The binder sits on a patch of helical surface and covers Pro19, Glu26, Asp27, His31, Asp32, Leu34, Glu35, Leu38, Gly39 and Met40, plus Val41, Val48 and Gln79 from nearby loops. Acidic side chains there surround a greasy strip built around Leu34, Leu38 and Val41. The target is a YkgJ family cysteine cluster protein from Chroococcus sp. FPU101, and the binder is an antibody Fv. Every structure and every binding outcome below was computed, not measured.

Target sequence: MMETWQCAKQCGACCHLDPQERPDLEDYLSHDELEQYLGMVGNDGWCVNFDQLTRQCQIYDSRPRFCCVKPDTFEQMYQISPSEFNEFAIDCCRQQITGVYGENSPEMKRYNQVIKTTR
Starting binder, VH and VL: VH: EVQLQQSGPELVKPGASVKMSCKASGYDFEEFLMHWVKQKPGQGLEWIGYIFPKHDYIKYNEKFKGKATLTSDKSSSTAYMELSSLASEDSAVYYCARRSYKEGSDYWGQGTLVTVSA VL: NIMMTQSPSSLAVSAGEKVTMSCKSSQSFHKKKKQIRDMAWYQQKPGQSPKLLIYWASNRDSGVPDRFTGSGSGTDFTLTISSVQAEDLAVYYCHQTRSGYTFGGGTKLEIK

Predicted starting complex, target first:
Amino acid sequence: MMETWQCAKQCGACCHLDPQERPDLEDYLSHDELEQYLGMVGNDGWCVNFDQLTRQCQIYDSRPRFCCVKPDTFEQMYQISPSEFNEFAIDCCRQQITGVYGENSPEMKRYNQVIKTTR
Amino acid sequence: EVQLQQSGPELVKPGASVKMSCKASGYDFEEFLMHWVKQKPGQGLEWIGYIFPKHDYIKYNEKFKGKATLTSDKSSSTAYMELSSLASEDSAVYYCARRSYKEGSDYWGQGTLVTVSA
Amino acid sequence: NIMMTQSPSSLAVSAGEKVTMSCKSSQSFHKKKKQIRDMAWYQQKPGQSPKLLIYWASNRDSGVPDRFTGSGSGTDFTLTISSVQAEDLAVYYCHQTRSGYTFGGGTKLEIK
């Protein structure tokens, strides 16, 4: 069964920005991107642009580069080739969902269902 | 106008500690990294670390862990650096800087001279 | 951390001469949005705080004269002053912002 990366609607895991749970931000962000990132972190660790009631980003169409899951963005940030992007992005999302919601969470189950390709 | 006003020079004995200040004005203090940089007399620049005051997010140059302690006070828009267990190699000018590496947004304090003398 | 090696450590030239100084990094810098964003040059005049001169390897900061030009890619970077003026007496530092915020050792420019 082939898995294809997709954003699960109303997941929100990627908007949990708490820098204490993301070591090595400096390895992937320029100085100005780091300031932008840290400025977006709310007092509870969640992005100030994330609506926790609806689980939607309020600035989705104008998100900073580091919020976008795309092959060229990941190549620039992580040195991942476009052919490696799909598996890498899925692994990143699973790790983030595990950290925020838990490995056996409803959010993880929904994500795993969303990315499955039915034959 | 962005300004960084640092505390005055310090003459201290070996083994003592010193805490210096950097008072910021003219911008939203908590929304920018504050860097600290060391310069020994007649020598180059060494990055010590930075603090993001909004969350007290701090990064140190490994060389200065245990030597320097960065703090800030958002209510007074003031960043602090404390140097502990002072020795002769700690004699230097210490700068605070708000650095963003883009046009028109790099600001430095005037420096604080620390002299460690027996 | 990325180490920055500058050369020469000092030089003396007559006013009006062209000066080129170099900076070599221990790791290659890659472009983001067609720009190298991890490299800067600082000027420090005697008795003054450092002043940003060039950001993103080749962009002059506000108020910096046209005679200052930054260039380079990969591991090799240069700062060029096309016609040195008396007020250019300073130490020049390259500086990287990718890992560890290190400065080069500096190039001292003197005017004969």

Residues are numbered sequentially along each chain, not by an antibody scheme. At the start, VH supplied most of the contacts. Phe32, Leu33 and His35 met the helix around target His31 and Glu35, while Tyr50, Phe52, Lys54, His55, Tyr57 and Lys59 reached across Leu34, Leu38, Val41 and Glu26. VL added Tyr101, against target His31.

The first mutant carried F32W in VH. Phe32 is in CDR-H1 and packed against target Glu35. Carrying F32W, the binder was predicted to attach less firmly, so the parent sequence stayed as it was. The mutant's pose was too uncertain to read contacts from. Tryptophan's extra bulk may have been hard to fit there, but that is a guess from size alone.

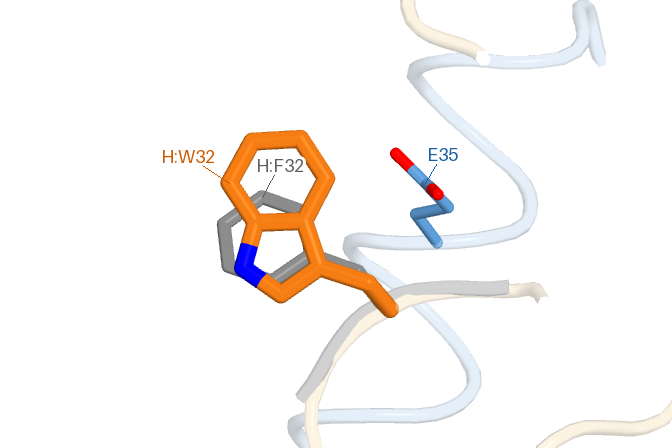
Close-up of VH F32W, with the old side chain in gray, the new one in orange and target Glu35 in blue. Each close-up shows one of several predicted models, with close polar atoms joined by dashes; the text goes by what most predictions agree on, which may be fewer bonds.

Next came K102T in VH. Lys102, in CDR-H3, was only marginally in reach of target Asp32. Think of K102T as a predicted upgrade to binding; it became part of the parent sequence. The new threonine made no lasting contact with the target. The contacts don't explain the gain, since giving up a positive charge near an aspartate would not obviously help.

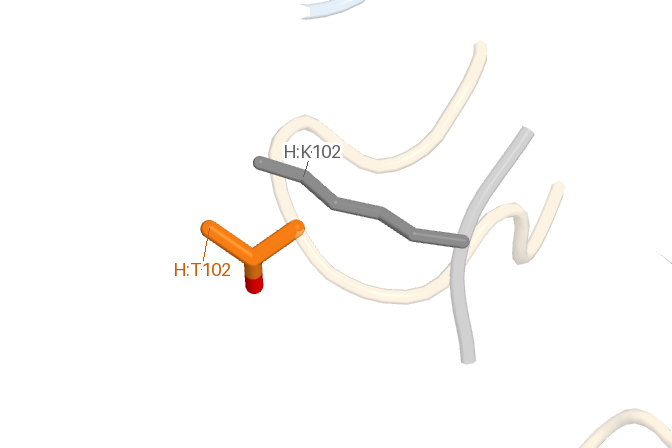
Close-up of VH K102T, with the old binder laid onto the new pose and no target residue close enough to be drawn.

The third mutant had Y101T in VH, also in CDR-H3. Tyr101 lay against target Asp32, Glu35 and Gln36. Predicted affinity following Y101T turned out about the same, and the parent sequence kept its tyrosine. Thr101 had only slight contact with target His31 and Asp32. The tyrosine's broader packing was probably worth little in this setting.

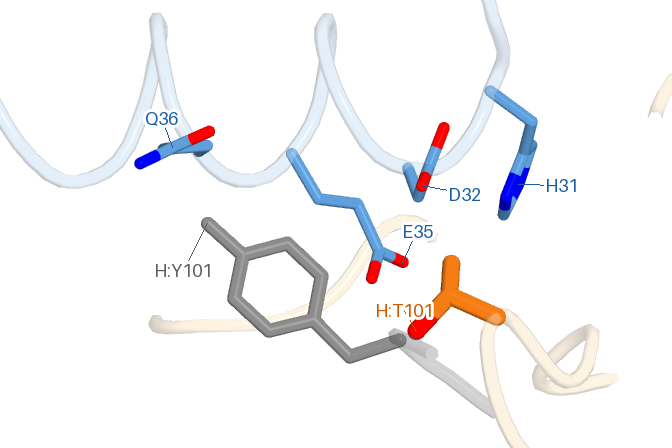
Close-up of VH Y101T, with target His31, Asp32, Glu35 and Gln36 drawn.

Two VH changes then came together: L33F in CDR-H1 and Y101F in CDR-H3. Leu33 packed on target His31, Leu34 and Glu35, and its backbone hydrogen-bonded to Glu35. Tyr101 had the contacts just described. Under L33F and Y101F, the interface was predicted to become stronger, and both changes were carried forward. Phe33 kept all of the leucine's contacts and added target Leu38, while Phe101 now packed on target His31. Nearby, VH Tyr50 lost its packing on target Leu34 and its hydrogen bond to Glu26, a bond that VH Tyr57 picked up. VH His55 also gained packing on Leu38. The larger greasy side chain at 33 plausibly suits the leucines, but the pair was never split, so neither change can claim the credit.

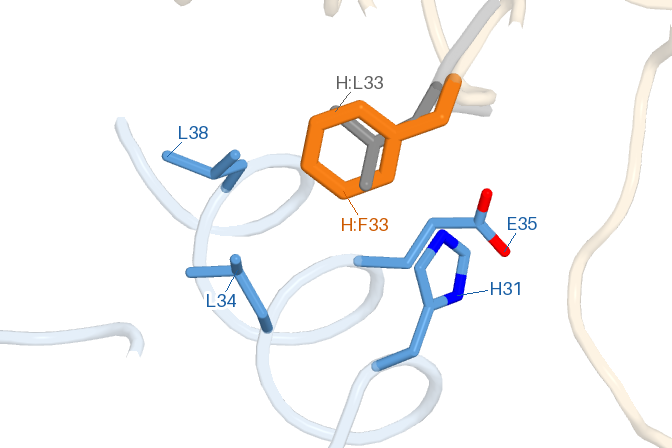
Close-up of VH L33F, with target His31, Leu34, Glu35 and Leu38 drawn.

The fifth mutant combined E31L and H55L in VH with K34I and D38E in VL. VH Glu31 grazed target Glu35 and Gly39. VH His55 packed on target Leu38 and Val41, and its side chain hydrogen-bonded to the backbone of both. VL Lys34 had no steady contact, and VL Asp38 was just within reach of target Ser30. E31L, H55L, K34I and D38E in the binder: likely a better binder than the parent sequence, so all four were kept. Leu55 held the packing on Leu38 and Val41 but gave up the hydrogen bonds, while VH Lys54 gained one to the backbone of Val41. Leu31 still only grazed Glu35 and Gly39, and neither new VL residue had a steady contact. A greasy leucine facing Leu38 and Val41 is a sensible partial reason, though the four effects can't be separated.

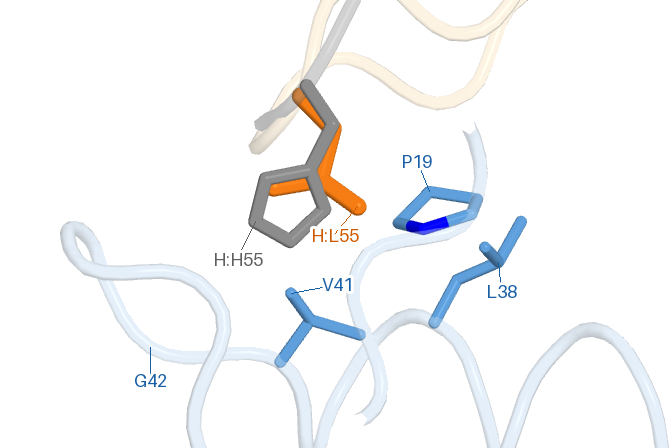
Close-up of VH H55L, with target Pro19, Leu38, Val41 and Gly42 drawn.

Another four-change mutant followed: F52R and S100D in VH, K32R and Y101F in VL. VH Phe52 packed on target Glu35, Leu38 and Gly39, and VH Ser100 hydrogen-bonded to target Asp32. VL Lys32 sat at the edge of contact with target Asp27, and VL Tyr101 packed on target His31. Carrying these four, the binder was predicted to attach far less firmly, and the parent sequence was unchanged. No reliable pose came out, so the new contacts are unknown. One likely liability is S100D, which puts a negative charge where serine had met an aspartate.

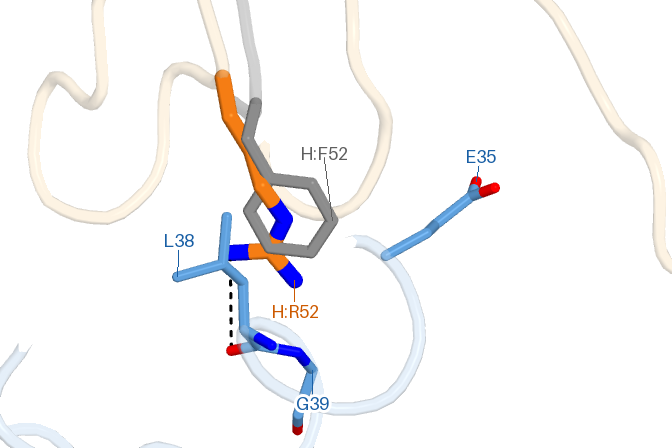
Close-up of VH F52R, with target Glu35, Leu38 and Gly39 drawn.

The seventh mutant paired F101Y in VH with R37D in VL. VH Phe101 packed on target His31 and made a backbone hydrogen bond to target Asp32; VL Arg37 had no steady contact. Think of the pair as a predicted downgrade to binding; neither was kept. Tyr101 retained the backbone bond but not the packing on His31. VH Ser100 swapped its bond to Asp32 for one to target Glu35, and VL Glu38 gained packing on Ser30 and a side-chain bond to the backbone of His31. The lost packing on His31 may have mattered, but R37D also turned a positive charge negative, and the two were not tested apart.

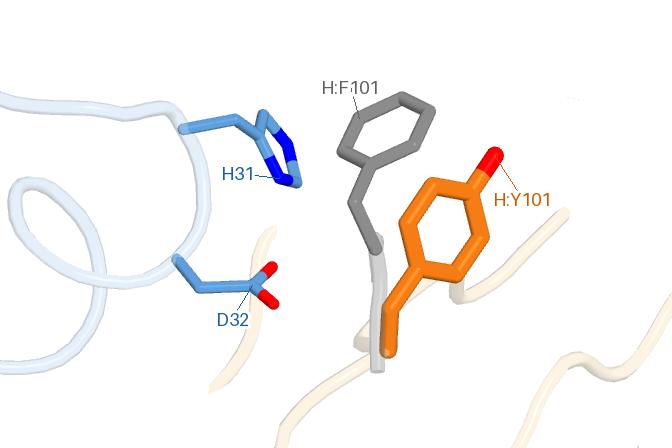
Close-up of VH F101Y, with target His31 and Asp32 drawn.

F32H in VH was tried alone. Phe32 still packed on target Glu35. Predicted affinity following F32H turned out about unchanged, and the parent sequence kept phenylalanine. His32 stayed packed on Glu35 and added a hydrogen bond to it, which may have made up for the loss of greasy surface.

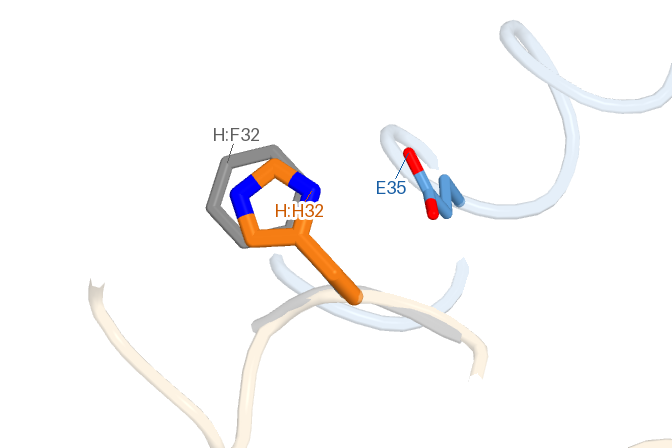
Close-up of VH F32H, with target Glu35 drawn.

The ninth mutant had two CDR-H2 changes in VH, F52I and K54W. Phe52 packed on target Glu35, Leu38 and Gly39, while the Lys54 side chain hydrogen-bonded to the backbone of Gly39 and Val41. Under F52I and K54W, the interface was predicted to become far weaker, and the parent sequence stood. The pose was not dependable enough to list new contacts. Isoleucine lacks the aromatic ring and tryptophan lacks the lysine's charge; either loss could have hurt.

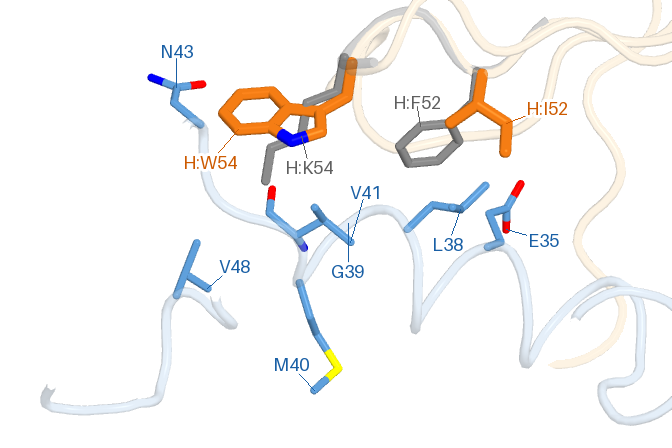
Close-up of VH K54W and F52I, laid onto the earlier design's pose, with target Glu35, Leu38, Gly39, Met40, Val41, Asn43 and Val48 drawn.

Then came F32P, L55W and S100R in VH with R98A in VL. VH Phe32 packed on target Glu35, VH Leu55 on Leu38 and Val41, and VH Ser100 hydrogen-bonded to Asp32. The VL Arg98 side chain bonded to the backbone of target Asp27. F32P, L55W, S100R and R98A in the binder: likely a poorer binder than the parent sequence, which was retained. Trp55 spread over Leu38, Val41, Gly42 and Asn43 with a bond to the backbone of Leu38, and Arg100 packed on Asp32 and formed a salt bridge with Glu35. VH Arg99 and VL Gln35 also gained bonds, to His31 and Gln76. Against that, Pro32 only skimmed Glu35, Ala98 touched nothing steadily, VH Phe52 came off Gly39, and VH Lys54 lost both its bonds. Those losses probably outweighed the gains, though no single change can be blamed.

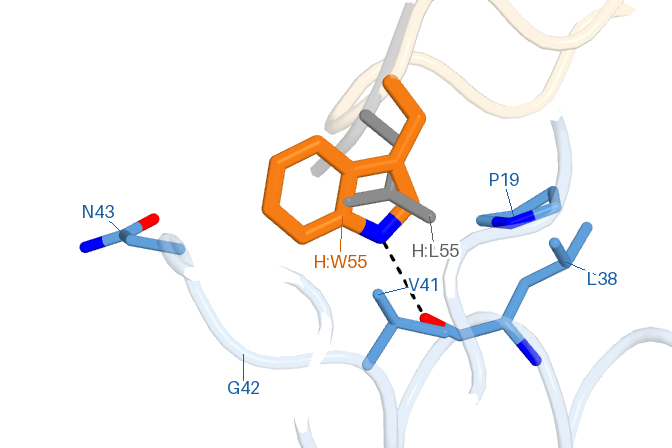
Close-up of VH L55W, with target Pro19, Leu38, Val41, Gly42 and Asn43 drawn.

The eleventh mutant carried F52Y and F101D in VH. Phe52 packed on target Glu35, Leu38 and Gly39; Phe101 packed on His31, with its backbone bonded to Asp32. Carrying both, the binder was predicted to attach less firmly, and neither was adopted. Tyr52 kept its packing on Glu35 and Leu38, and its side chain bonded to the backbone of Glu35 and Gly39. VL Lys32 gained packing on target Gln79. Asp101 kept the backbone bond but lost His31 and set its negative charge near that of Asp32, the likelier source of trouble.

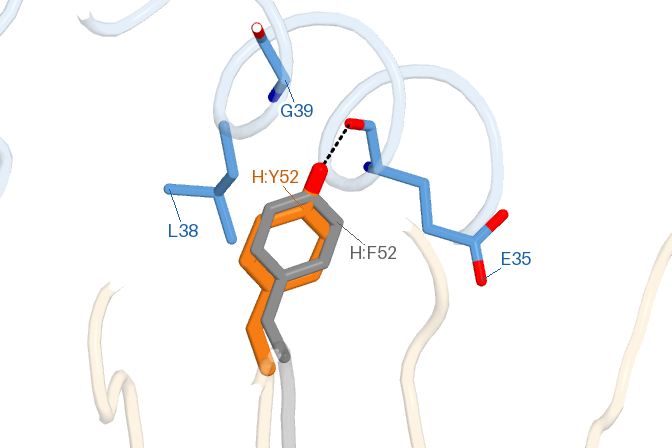
Close-up of VH F52Y, with target Glu35, Leu38 and Gly39 drawn.

F33L in VH was next, together with Y101T in VL. VH Phe33 packed on target His31, Leu34, Glu35 and Leu38, with a backbone bond to Glu35; VL Tyr101 packed on His31. Think of this pair as a predicted downgrade to binding; the parent sequence kept both aromatics. Leu33 held His31, Glu35 and the backbone bond but lost both target leucines, and VL Thr101 had no steady contact. The bonds from VH Ser100 and Phe101 to Asp32 went too. Less greasy and aromatic surface is the simplest reading, with the share of each change unknown.

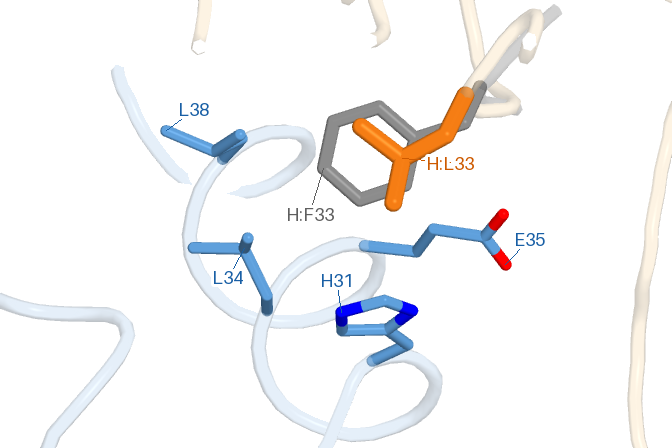
Close-up of VH F33L, with target His31, Leu34, Glu35 and Leu38 drawn.

The thirteenth mutant had F33W and S100R in VH. Phe33 made the contacts just listed, and Ser100 hydrogen-bonded to target Asp32. Predicted affinity following the two changes turned out far lower, and the parent sequence was left alone. The pose could not be trusted, so the contacts offer no explanation; tryptophan may simply be too large at 33.

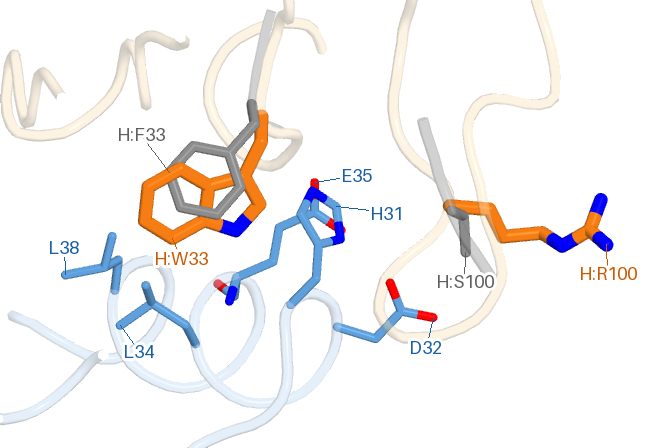
Close-up of VH F33W and S100R, laid onto the earlier design's pose, with target His31, Asp32, Leu34, Glu35 and Leu38 drawn.

F33Y and L55W in VH followed. Phe33 spanned target His31, Leu34, Glu35 and Leu38, and Leu55 packed on Leu38 and Val41. Under F33Y and L55W, the interface was predicted to become far weaker, and both were dropped. Tyr33 gained a side-chain bond to the backbone of Glu35 but lost Leu34 and Leu38. Trp55 reached Gly42 and Asn43 and bonded to the backbone of Leu38. Meanwhile VH Phe52 and Lys54 lost their contacts with Gly39, and VH Ser100 moved from Asp32 to Glu35. A polar hydroxyl may be a poor match for the leucines, but L55W clouds the reading.

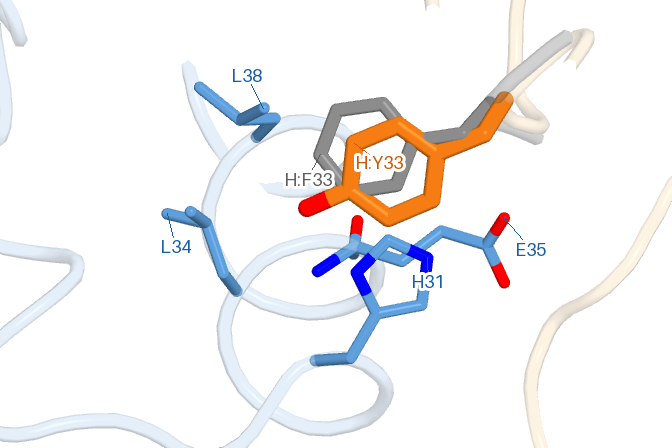
Close-up of VH F33Y, with target His31, Leu34, Glu35 and Leu38 drawn.

The last mutant joined F52I and Y57F in VH. Phe52 packed on target Glu35, Leu38 and Gly39; Tyr57 packed on Pro19 and Leu38 and hydrogen-bonded to Glu26. F52I and Y57F in the binder: likely a far poorer binder than the parent sequence, which remained in place. Again, no trustworthy pose emerged. Phenylalanine at 57 cannot make the tyrosine's side-chain hydrogen bond, which is one possible cause alongside the lost ring at 52.

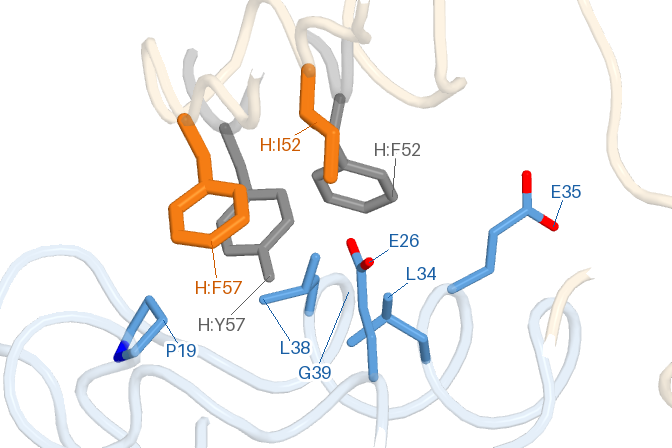
Close-up of VH Y57F and F52I, with target Pro19, Glu26, Leu34, Glu35, Leu38 and Gly39 drawn.

The overall best was therefore the fifth mutant, which carries E31L, L33F, H55L, Y101F and K102T in VH and K34I and D38E in VL. It is predicted to bind far better than the starting design.

Final binder, VH and VL: VH: EVQLQQSGPELVKPGASVKMSCKASGYDFELFFMHWVKQKPGQGLEWIGYIFPKLDYIKYNEKFKGKATLTSDKSSSTAYMELSSLASEDSAVYYCARRSFTEGSDYWGQGTLVTVSA VL: NIMMTQSPSSLAVSAGEKVTMSCKSSQSFHKKKIQIREMAWYQQKPGQSPKLLIYWASNRDSGVPDRFTGSGSGTDFTLTISSVQAEDLAVYYCHQTRSGYTFGGGTKLEIK

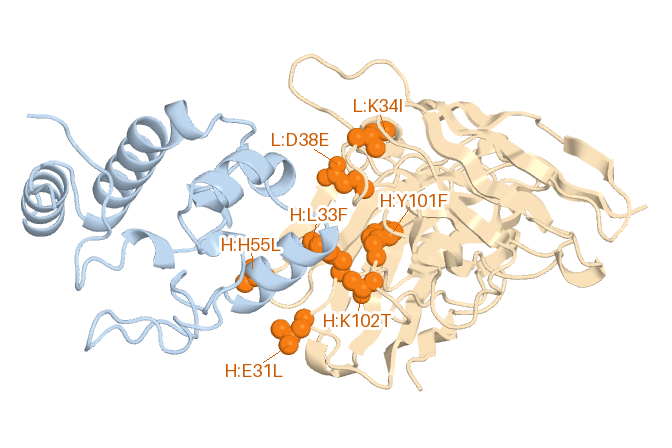
The whole final complex, with the target in pale blue, the binder in pale orange and the side chains that differ from the start as orange spheres.

So what does this target want from a binder? The predictions favor a greasy, aromatic VH core over the Leu34, Leu38 and Val41 strip. Phenylalanine looks best at 33, where leucine, tyrosine and tryptophan all came out worse, though each was tested alongside another change. Phenylalanine also looks best at 52, where arginine, isoleucine and tyrosine fared worse, again always in company. Leucine suits 55; tryptophan there appeared only in losing combinations. Position 32 accepts phenylalanine or histidine, but not tryptophan.

Around that core, the predictions favor polar side chains that can hydrogen-bond: lysine at 54, tyrosine at 57 and serine at 100 in VH, and arginine at 98 in VL. Aromatics against His31, at 101 in both VH and VL, are worth keeping, though the evidence there is mixed. Avoid adding acids near Asp32, and don't judge a change by its new contacts alone: several mutants gained bonds and were still predicted to bind worse.